Biochemist: Our starting design is this nanobody: QLQLQESGPGLVKPSETLSLTCTVSGGSVNSRDYAWGWIRQPPGKGLEWIGHILYTGTTNYEPSLENRVTISVDTSKNQFSLKLSSVTAADTAVYYCARLSLKRYNYHRGQGTLVTVSS

Its target is a putative methylated-DNA-[protein]-cysteine S-methyltransferase from the Terrabacteria group: MTQSGSTSAPSTSLYQRFYEVVRRIPPGRVATYGQVARVAGYPGYARQVGYALFRLQGQNTDIPWQRVINAQGRISYSPFRLGYDDLQKALLQAEGIHFDAEGQVDLQQFGWDPGEA

Structure prediction before any mutation:
Amino acid sequence: MTQSGSTSAPSTSLYQRFYEVVRRIPPGRVATYGQVARVAGYPGYARQVGYALFRLQGQNTDIPWQRVINAQGRISYSPFRLGYDDLQKALLQAEGIHFDAEGQVDLQQFGWDPGEA
Amino acid sequence: QLQLQESGPGLVKPSETLSLTCTVSGGSVNSRDYAWGWIRQPPGKGLEWIGHILYTGTTNYEPSLENRVTISVDTSKNQFSLKLSSVTAADTAVYYCARLSLKRYNYHRGQGTLVTVSS
């Protein structure tokens, strides 16, 4: 991941800032895309966080991409994720996250407080 | 090298129980680094996660299947299994067993086995 490519320095730097924030989310907690962007120093960059994390799907990684969900407390389902939306749910459940009947996570209970670290 | 092999009947009658076993080689079902799960793909549809089991015995099942599904582990045989009761034609699918990596955040699945529920 940190091994540089020939063409990626500025976007690698931005995505690496997002990844560093995501690494701080402990097991059993979640953050929203907007929260990750804000903690990284890029308020308003929630969509770019989504792009950075989408690049990790299908790869072995130690970046806990599964711990980032949307502002409604939901996993963002898409046919283009090819089952990784369901993998995201399974990984979060293995960490002790509870989804209600509508697929929502209680962000008051499970939301990440970056001051805890 | 990890291998996951599904086994069980390919044809099940409506109202009966679908029963599949996954034999794990190249790894232990008792590892705390992994969860063990079942996925299915109905004809013409995407993958649907059925549920998983941790080494502690904790299970999580898809809510729509929860009252019909049991996933269990047999550590002496290095196997885990799926039972899905009261099947209907809607349960016809290719069924895959899977290992979920709790440290590398990806999964490995078996080759799959078609189970047809025939009325």
């Amino acid at each position: 991941m940190t091994q540089s490519g020939s063409t990626s320095a500025p976007s690698t730097s931005l995505y690496q800032r997002f990844y560093e924030v995501v690494r701080r989310i402990p097991p059993g907690r979640v953050a929203t895309y907007g929260q990750v962007a804000r903690v990284a120093g890029y308020p308003g960059y929630a969509r770019q966080v989504g792009y950075a994390l989408f690049r990790l799907q299908g790869q072995n990684t130690d970046i806990p991409w599964q711990r980032v969900i949307n502002a409604q407390g939901r996993i963002s389902y898409s046919p283009f994720r090819l089952g990784y939306d369901d993998l995201q749910k399974a990984l979060l459940q293995a960490e002790g996250i509870h989804f209600d009947a509508e697929g929502q996570v209680d962000l008051q209970q499970f939301g990440w407080d970056p001051g805890e670290a | 090298q990890l291998q996951l092999q599904e086994s069980g009947p390919g044809l099940v009658k409506p109202s009966e129980t679908l029963s599949l076993t996954c034999t794990v080689s190249g790894g232990s079902v008792n590892s705390r680094d992994y969860a063990w799960g079942w996925i299915r793909q109905p004809p013409g549809k995407g993958l649907e996660w059925i549920g998983h089991i941790l080494y502690t015995g904790t299970t999580n099942y898809e809510p729509s299947l929860e009252n019909r599904v049991t996933i269990s582990v047999d550590t002496s045989k290095n196997q885990f299994s799926l039972k899905l009761s009261s099947v209907t034609a809607a349960d016809t699918a290719v069924y895959y067993c899977a290992r979920l990596s709790l440290k590398r955040y990806n999964y490995h699945r078996g080759q799959g086995t078609l189970v047809t529920v025939s009325s």

How does it sit?

Structural biologist: All structures and outcomes here are predictions, untested by experiment. Numbering is sequential along each chain. In the binder's CDR3 loop, Tyr105 lies along target residues Thr61 to Gln66 and Leu91, flanked by hydrogen bonds from Arg104 and Asn106. Binder Leu100 and Tyr107 meet target Leu87. Framework Trp49 and CDR2 residues His52, Leu54 and Asn60 line the target's helical stretch from Asp86 to Ala94.

Biochemist: Is binding impaired by the binder replacements His52→Tyr, Tyr105→Asn and Tyr107→Lys?

Structural biologist: Yes, severely, the prediction says. No reliable pose emerges. Losing the rings that cover target Pro64, Trp65, Tyr84 and Leu87 is a plausible cause, though no replacement is isolated.

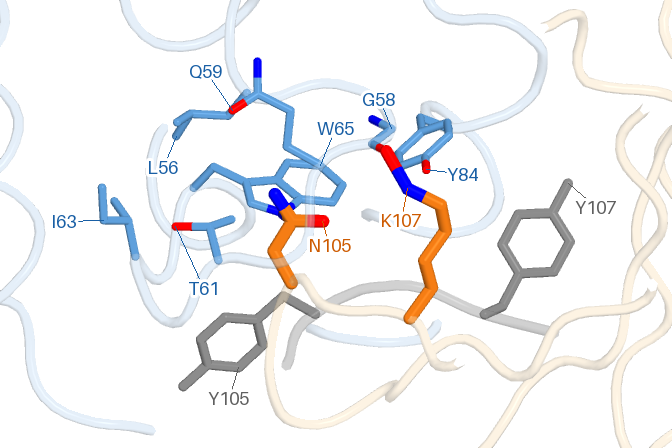
Tyr105→Asn and Tyr107→Lys near target Trp65 and Tyr84, with old side chains gray, new ones orange and target residues blue. These views use one predicted model apiece and draw its polar contacts as dashes; the discussion ignores those that don't recur across predictions.

Biochemist: Any binding penalty from Asn60→His, Leu102→Val and Arg104→Thr?

Structural biologist: Yes, a large predicted penalty, with uncertain placement. Binder Arg104 normally pairs backbone to backbone with target Thr61. Branched threonine and valine might distort CDR3, while histidine could disturb the contact with target Gln93.

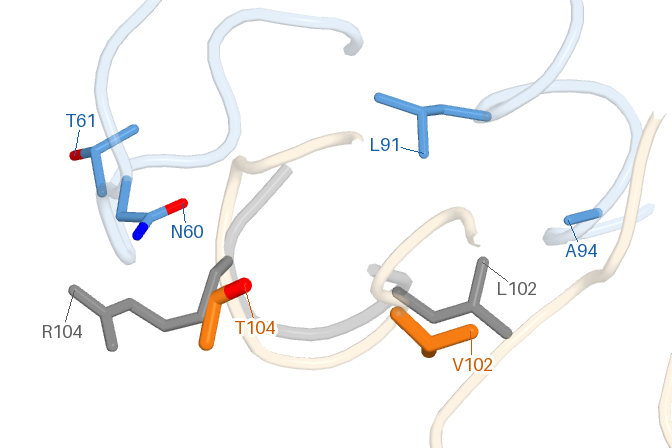
Arg104→Thr and Leu102→Val, overlaid on the baseline pose near target Thr61 and Ala94.

Biochemist: How do Asn60→Asp, Leu100→Gln and Tyr107→Phe alter recognition?

Structural biologist: Modelled recognition worsens sharply, leaving no trustworthy contacts. Glutamine brings polarity where leucine met target Leu87, aspartate adds charge by target Gln93, and phenylalanine lacks tyrosine's hydroxyl. Any could contribute.

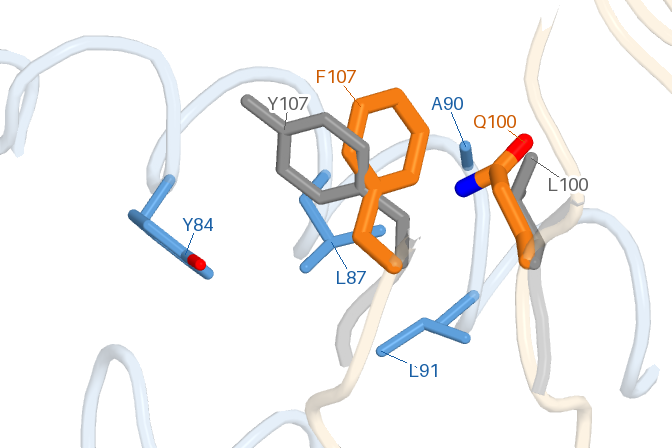
Tyr107→Phe and Leu100→Gln, overlaid on the baseline pose near target Tyr84 and Leu87.

Biochemist: If Leu54→Met, Asn60→Thr and Tyr105→Ser were made, would binding suffer?

Structural biologist: Yes, it is expected to suffer greatly, and the pose becomes doubtful. Serine is probably too short to replace tyrosine's broad packing or its hydrogen bond to target Arg67, though the CDR2 replacements may also matter.

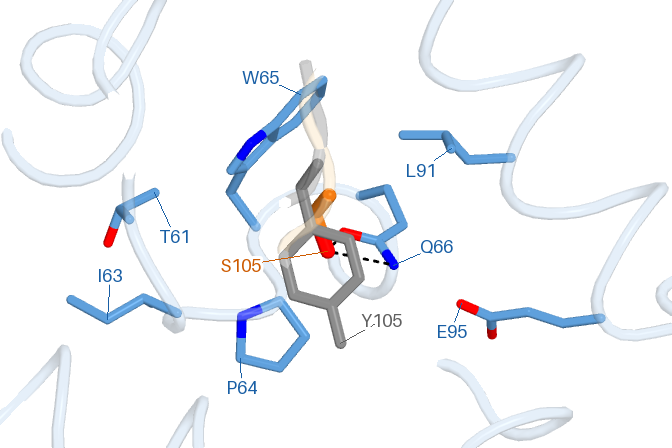
Tyr105→Ser near target Ile63, Pro64 and Trp65.

Biochemist: Briefly: Leu54→Ile, Asn60→Ser, Asn106→Asp and binding?

Structural biologist: Predicted binding falls steeply, with no dependable placement. Binder Asn106 hydrogen-bonds to target Tyr84 and the Gly58 backbone. Aspartate's side chain cannot donate such bonds, which may be part of the cost.

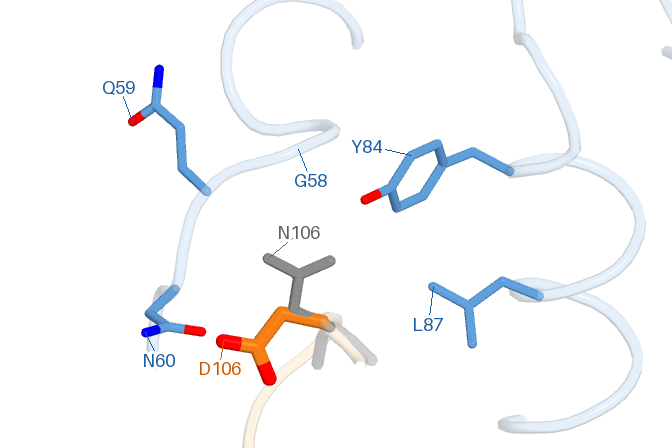
Asn106→Asp, overlaid on the baseline pose near target Gly58 and Tyr84.

Biochemist: Is binding impaired by Trp36→Ser?

Structural biologist: Not at all; predicted binding is enhanced, and this candidate replaces the starting design as the baseline. Neither side chain at this CDR1 position consistently touches the target, so direct contacts don't explain the gain.

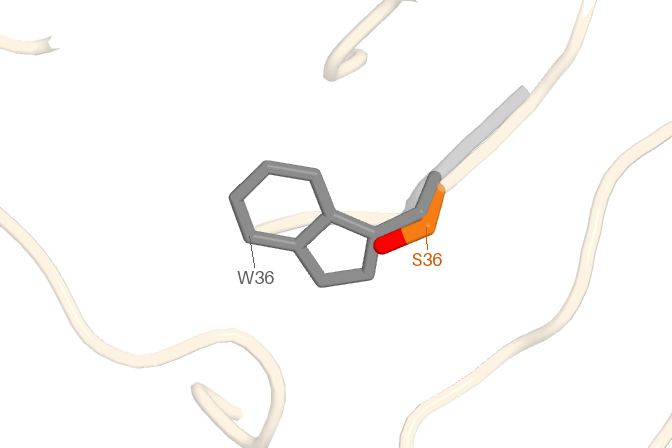
Trp36→Ser, with no target residue close enough to draw.

Biochemist: Any penalty from Leu54→Tyr, Arg104→Pro and Tyr105→Lys?

Structural biologist: Yes, a heavy computed penalty, and no convincing pose. Proline restricts the backbone and lacks an amide hydrogen, possibly disrupting the pairing with target Thr61. The neighbouring ring also disappears, and tyrosine adds bulk by target Ala94.

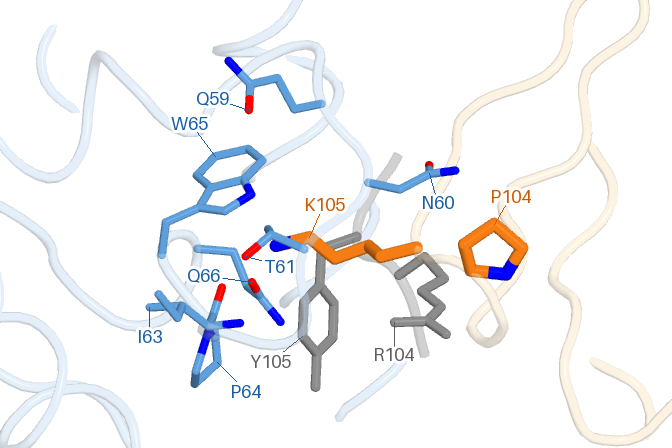
Tyr105→Lys and Arg104→Pro, overlaid on the baseline pose near target Thr61 and Trp65.

Biochemist: How does Tyr107→Leu alter recognition?

Structural biologist: Predicted recognition worsens greatly. This replacement alone leaves the binder without a reliable position. Tyrosine rests against target Tyr84 and Leu87, and since leucine is also hydrophobic, that patch probably needs the ring's shape or reach.

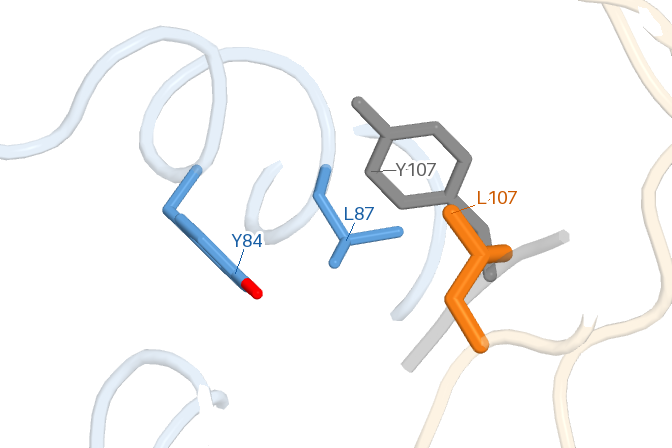
Tyr107→Leu beside target Tyr84 and Leu87.

Biochemist: With Leu100→Ile, Ser101→Asp and Asn106→Thr, would binding suffer?

Structural biologist: No, it is expected to hold roughly steady, and the baseline stays. Binder residue 100 shifts from target Leu87 and Ala90 to Leu91, which residue 101 still only grazes. Threonine loses the hydrogen bonds that baseline Asn106 makes to target Asn60 and Tyr84, and binder Tyr105 loses its bond to target Arg67. The contacts don't explain why this costs so little.

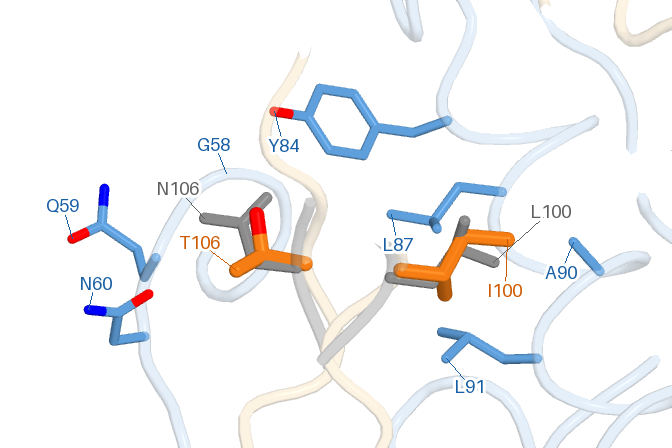
Asn106→Thr and Leu100→Ile near target Asn60, Tyr84 and Leu91.

Biochemist: Briefly: Leu100→Ile, Ser101→Asp, Tyr105→Arg and binding?

Structural biologist: They improve predicted binding, and all three enter the baseline. Arginine keeps tyrosine's broad packing. It trades hydrogen bonds with target Trp65 and Arg67 for ones to Gln66 and the Thr61 backbone, despite Arg67's like charge nearby. Binder Trp49 gains a bond to the target's Gly83 backbone, binder Asn106 leaves target Gln59, and Ile100 and Asp101 touch the target only lightly. Comparison with the previous candidate suggests arginine helps, but keeping Asn106 could also matter.

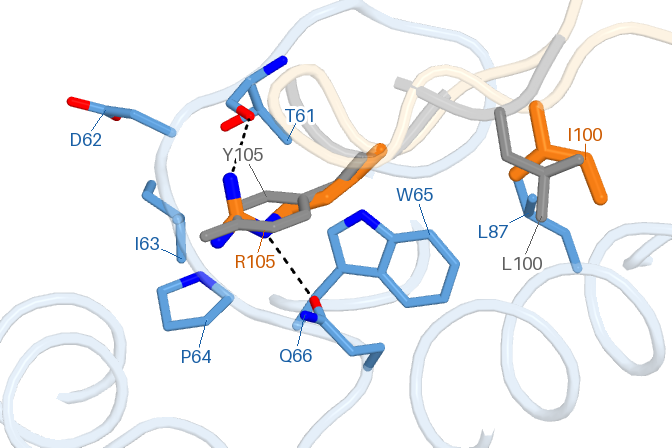
Tyr105→Arg and Leu100→Ile near target Thr61, Gln66 and Leu87.

Biochemist: Is binding impaired by Asn60→Ser, Arg105→Lys and Asn106→Arg?

Structural biologist: Yes, strongly, in the prediction. Lysine keeps the bond to target Gln66 but loses the packing from Thr61 to Pro64. Binder Arg106 gives up the bonds to target Asn60 and Tyr84. New hydrogen bonds, including binder Ser60 to target Lys89, apparently cannot compensate.

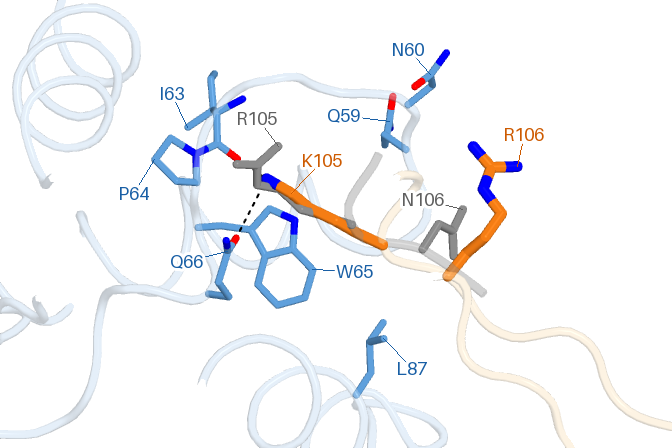
Arg105→Lys and Asn106→Arg near target Asn60, Ile63 and Gln66.

Biochemist: Any penalty from Asp101→Pro, Arg105→Leu and Asn106→Asp?

Structural biologist: Yes, a large one is predicted, with the pose unresolved. Leucine cannot reproduce arginine's side-chain hydrogen bonding around target Thr61 and Gln66. Aspartate removes another donor, and proline may reshape the loop.

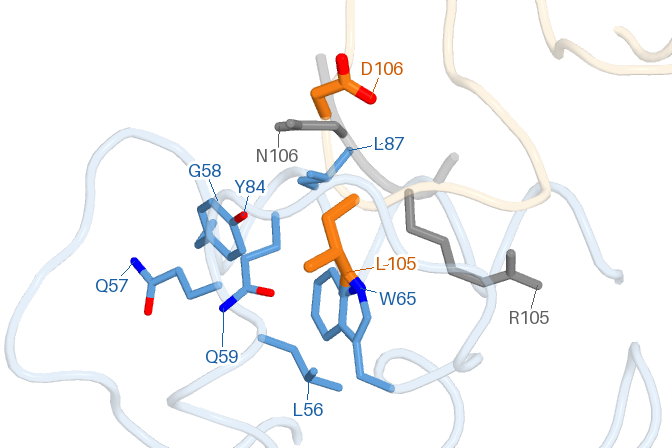
Arg105→Leu and Asn106→Asp near target Gln59, Trp65 and Tyr84.

Biochemist: How do Leu102→Met, Arg104→His and Arg105→Met alter recognition?

Structural biologist: Computed recognition is far poorer, and no placement is credible. Methionine offers length without arginine's polar tip, perhaps a poor match for target Gln66. The other replacements may disturb packing against target Ala94 and Asn60.

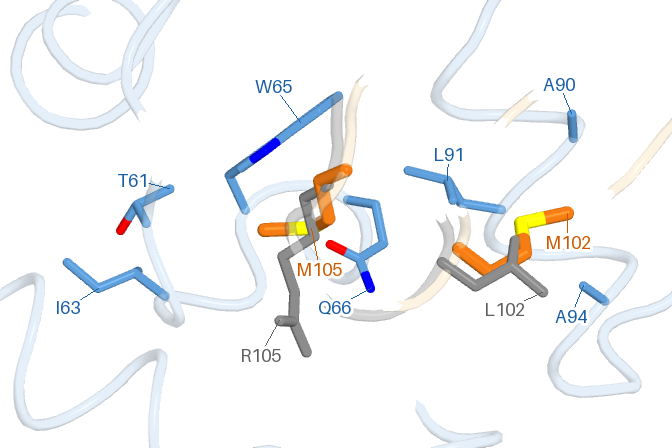
Arg105→Met and Leu102→Met near target Trp65, Gln66 and Ala94.

Biochemist: If His52→Pro, Leu54→Ile and Asn60→Met were made, would binding suffer?

Structural biologist: Yes, modelled binding suffers badly, and the new contacts are uncertain. The original residues lie against target Ala90, Gln93 and Ala94. Proline might deform their supporting strand, but its effect isn't isolated.

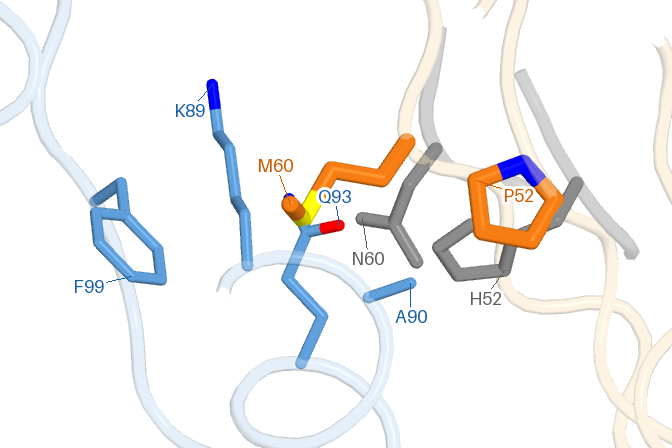
Asn60→Met and His52→Pro, overlaid on the baseline pose near target Ala90 and Gln93.

Biochemist: Briefly: Ser36→Trp, Arg104→Pro, Arg105→Lys and binding?

Structural biologist: They greatly impair predicted binding, leaving no clear pose. This candidate reverses a helpful replacement and changes both arginines that bond to target Thr61, so several losses may combine.

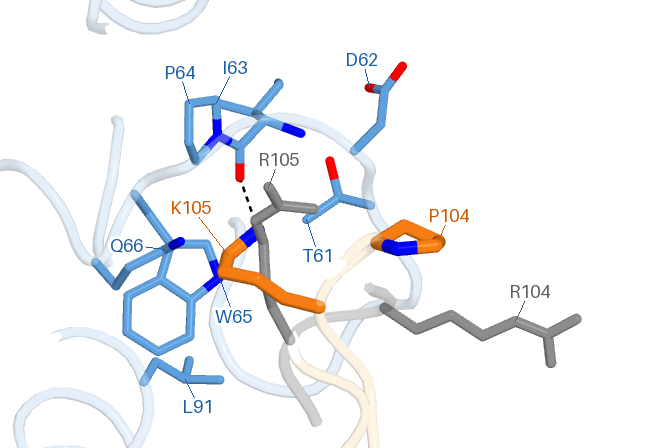
Arg105→Lys and Arg104→Pro near target Thr61, Pro64 and Gln66.

Biochemist: Is binding impaired by Ser31→Asn, Ala35→Ser and Asn60→Phe?

Structural biologist: No, predicted binding is enhanced, and all three join the baseline. Phenylalanine rests against target Gln93 as asparagine did, perhaps offering a broader surface, and binder His52 now hydrogen-bonds to that glutamine. Neither CDR1 position makes steady target contact before or after, but they could contribute indirectly.

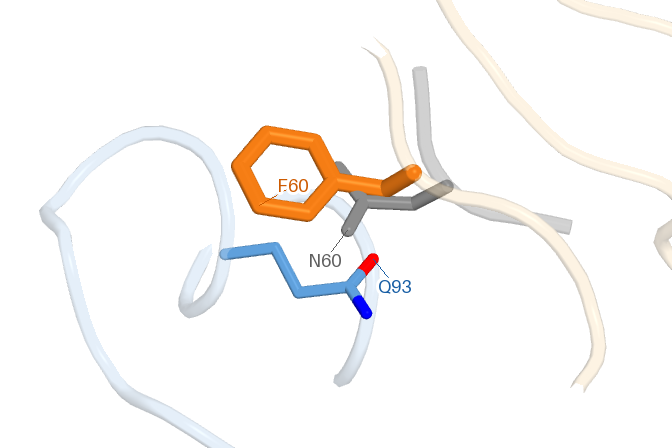
Binder Asn60→Phe beside target Gln93.

Biochemist: Which design comes out best overall?

Structural biologist: That last candidate, predicted to bind far better than the start, with a confidently modelled interface. It carries Ser31→Asn, Ala35→Ser, Trp36→Ser, Asn60→Phe, Leu100→Ile, Ser101→Asp and Tyr105→Arg.

Its sequence is: QLQLQESGPGLVKPSETLSLTCTVSGGSVNNRDYSSGWIRQPPGKGLEWIGHILYTGTTFYEPSLENRVTISVDTSKNQFSLKLSSVTAADTAVYYCARIDLKRRNYHRGQGTLVTVSS

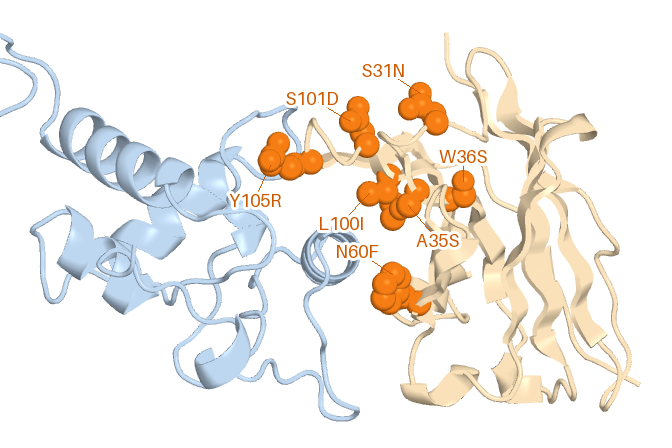
The final complex, with the target pale blue, the binder pale orange and side chains that differ from the start as orange spheres.

Biochemist: What does this target want from a binder?

Structural biologist: The predictions favor a CDR3 that combines packing with hydrogen bonds. Binder position 105 suits a large side chain with a polar tip, arginine or tyrosine, spanning target Thr61 to Gln66. Beside it, they favor Arg104 pairing with the target's Thr61 backbone, Asn106 bonding to target Asn60 and Tyr84, and Tyr107 covering target Tyr84 and Leu87.

Along the target's helical stretch, they favor hydrophobic binder residues: Trp49 and Ile100 at target Leu87, and Leu54 and Leu102 at target Ala94. Binder His52 and Phe60 meet target Gln93. Away from the interface, serine is preferred to tryptophan at binder position 36.

The clearest thing to avoid in the binder is leucine at 107. Candidates with proline at 52, 101 or 104, aspartate at 106, or lysine, small or nonpolar residues at 105 also fare poorly, although those warnings all come from combined replacements.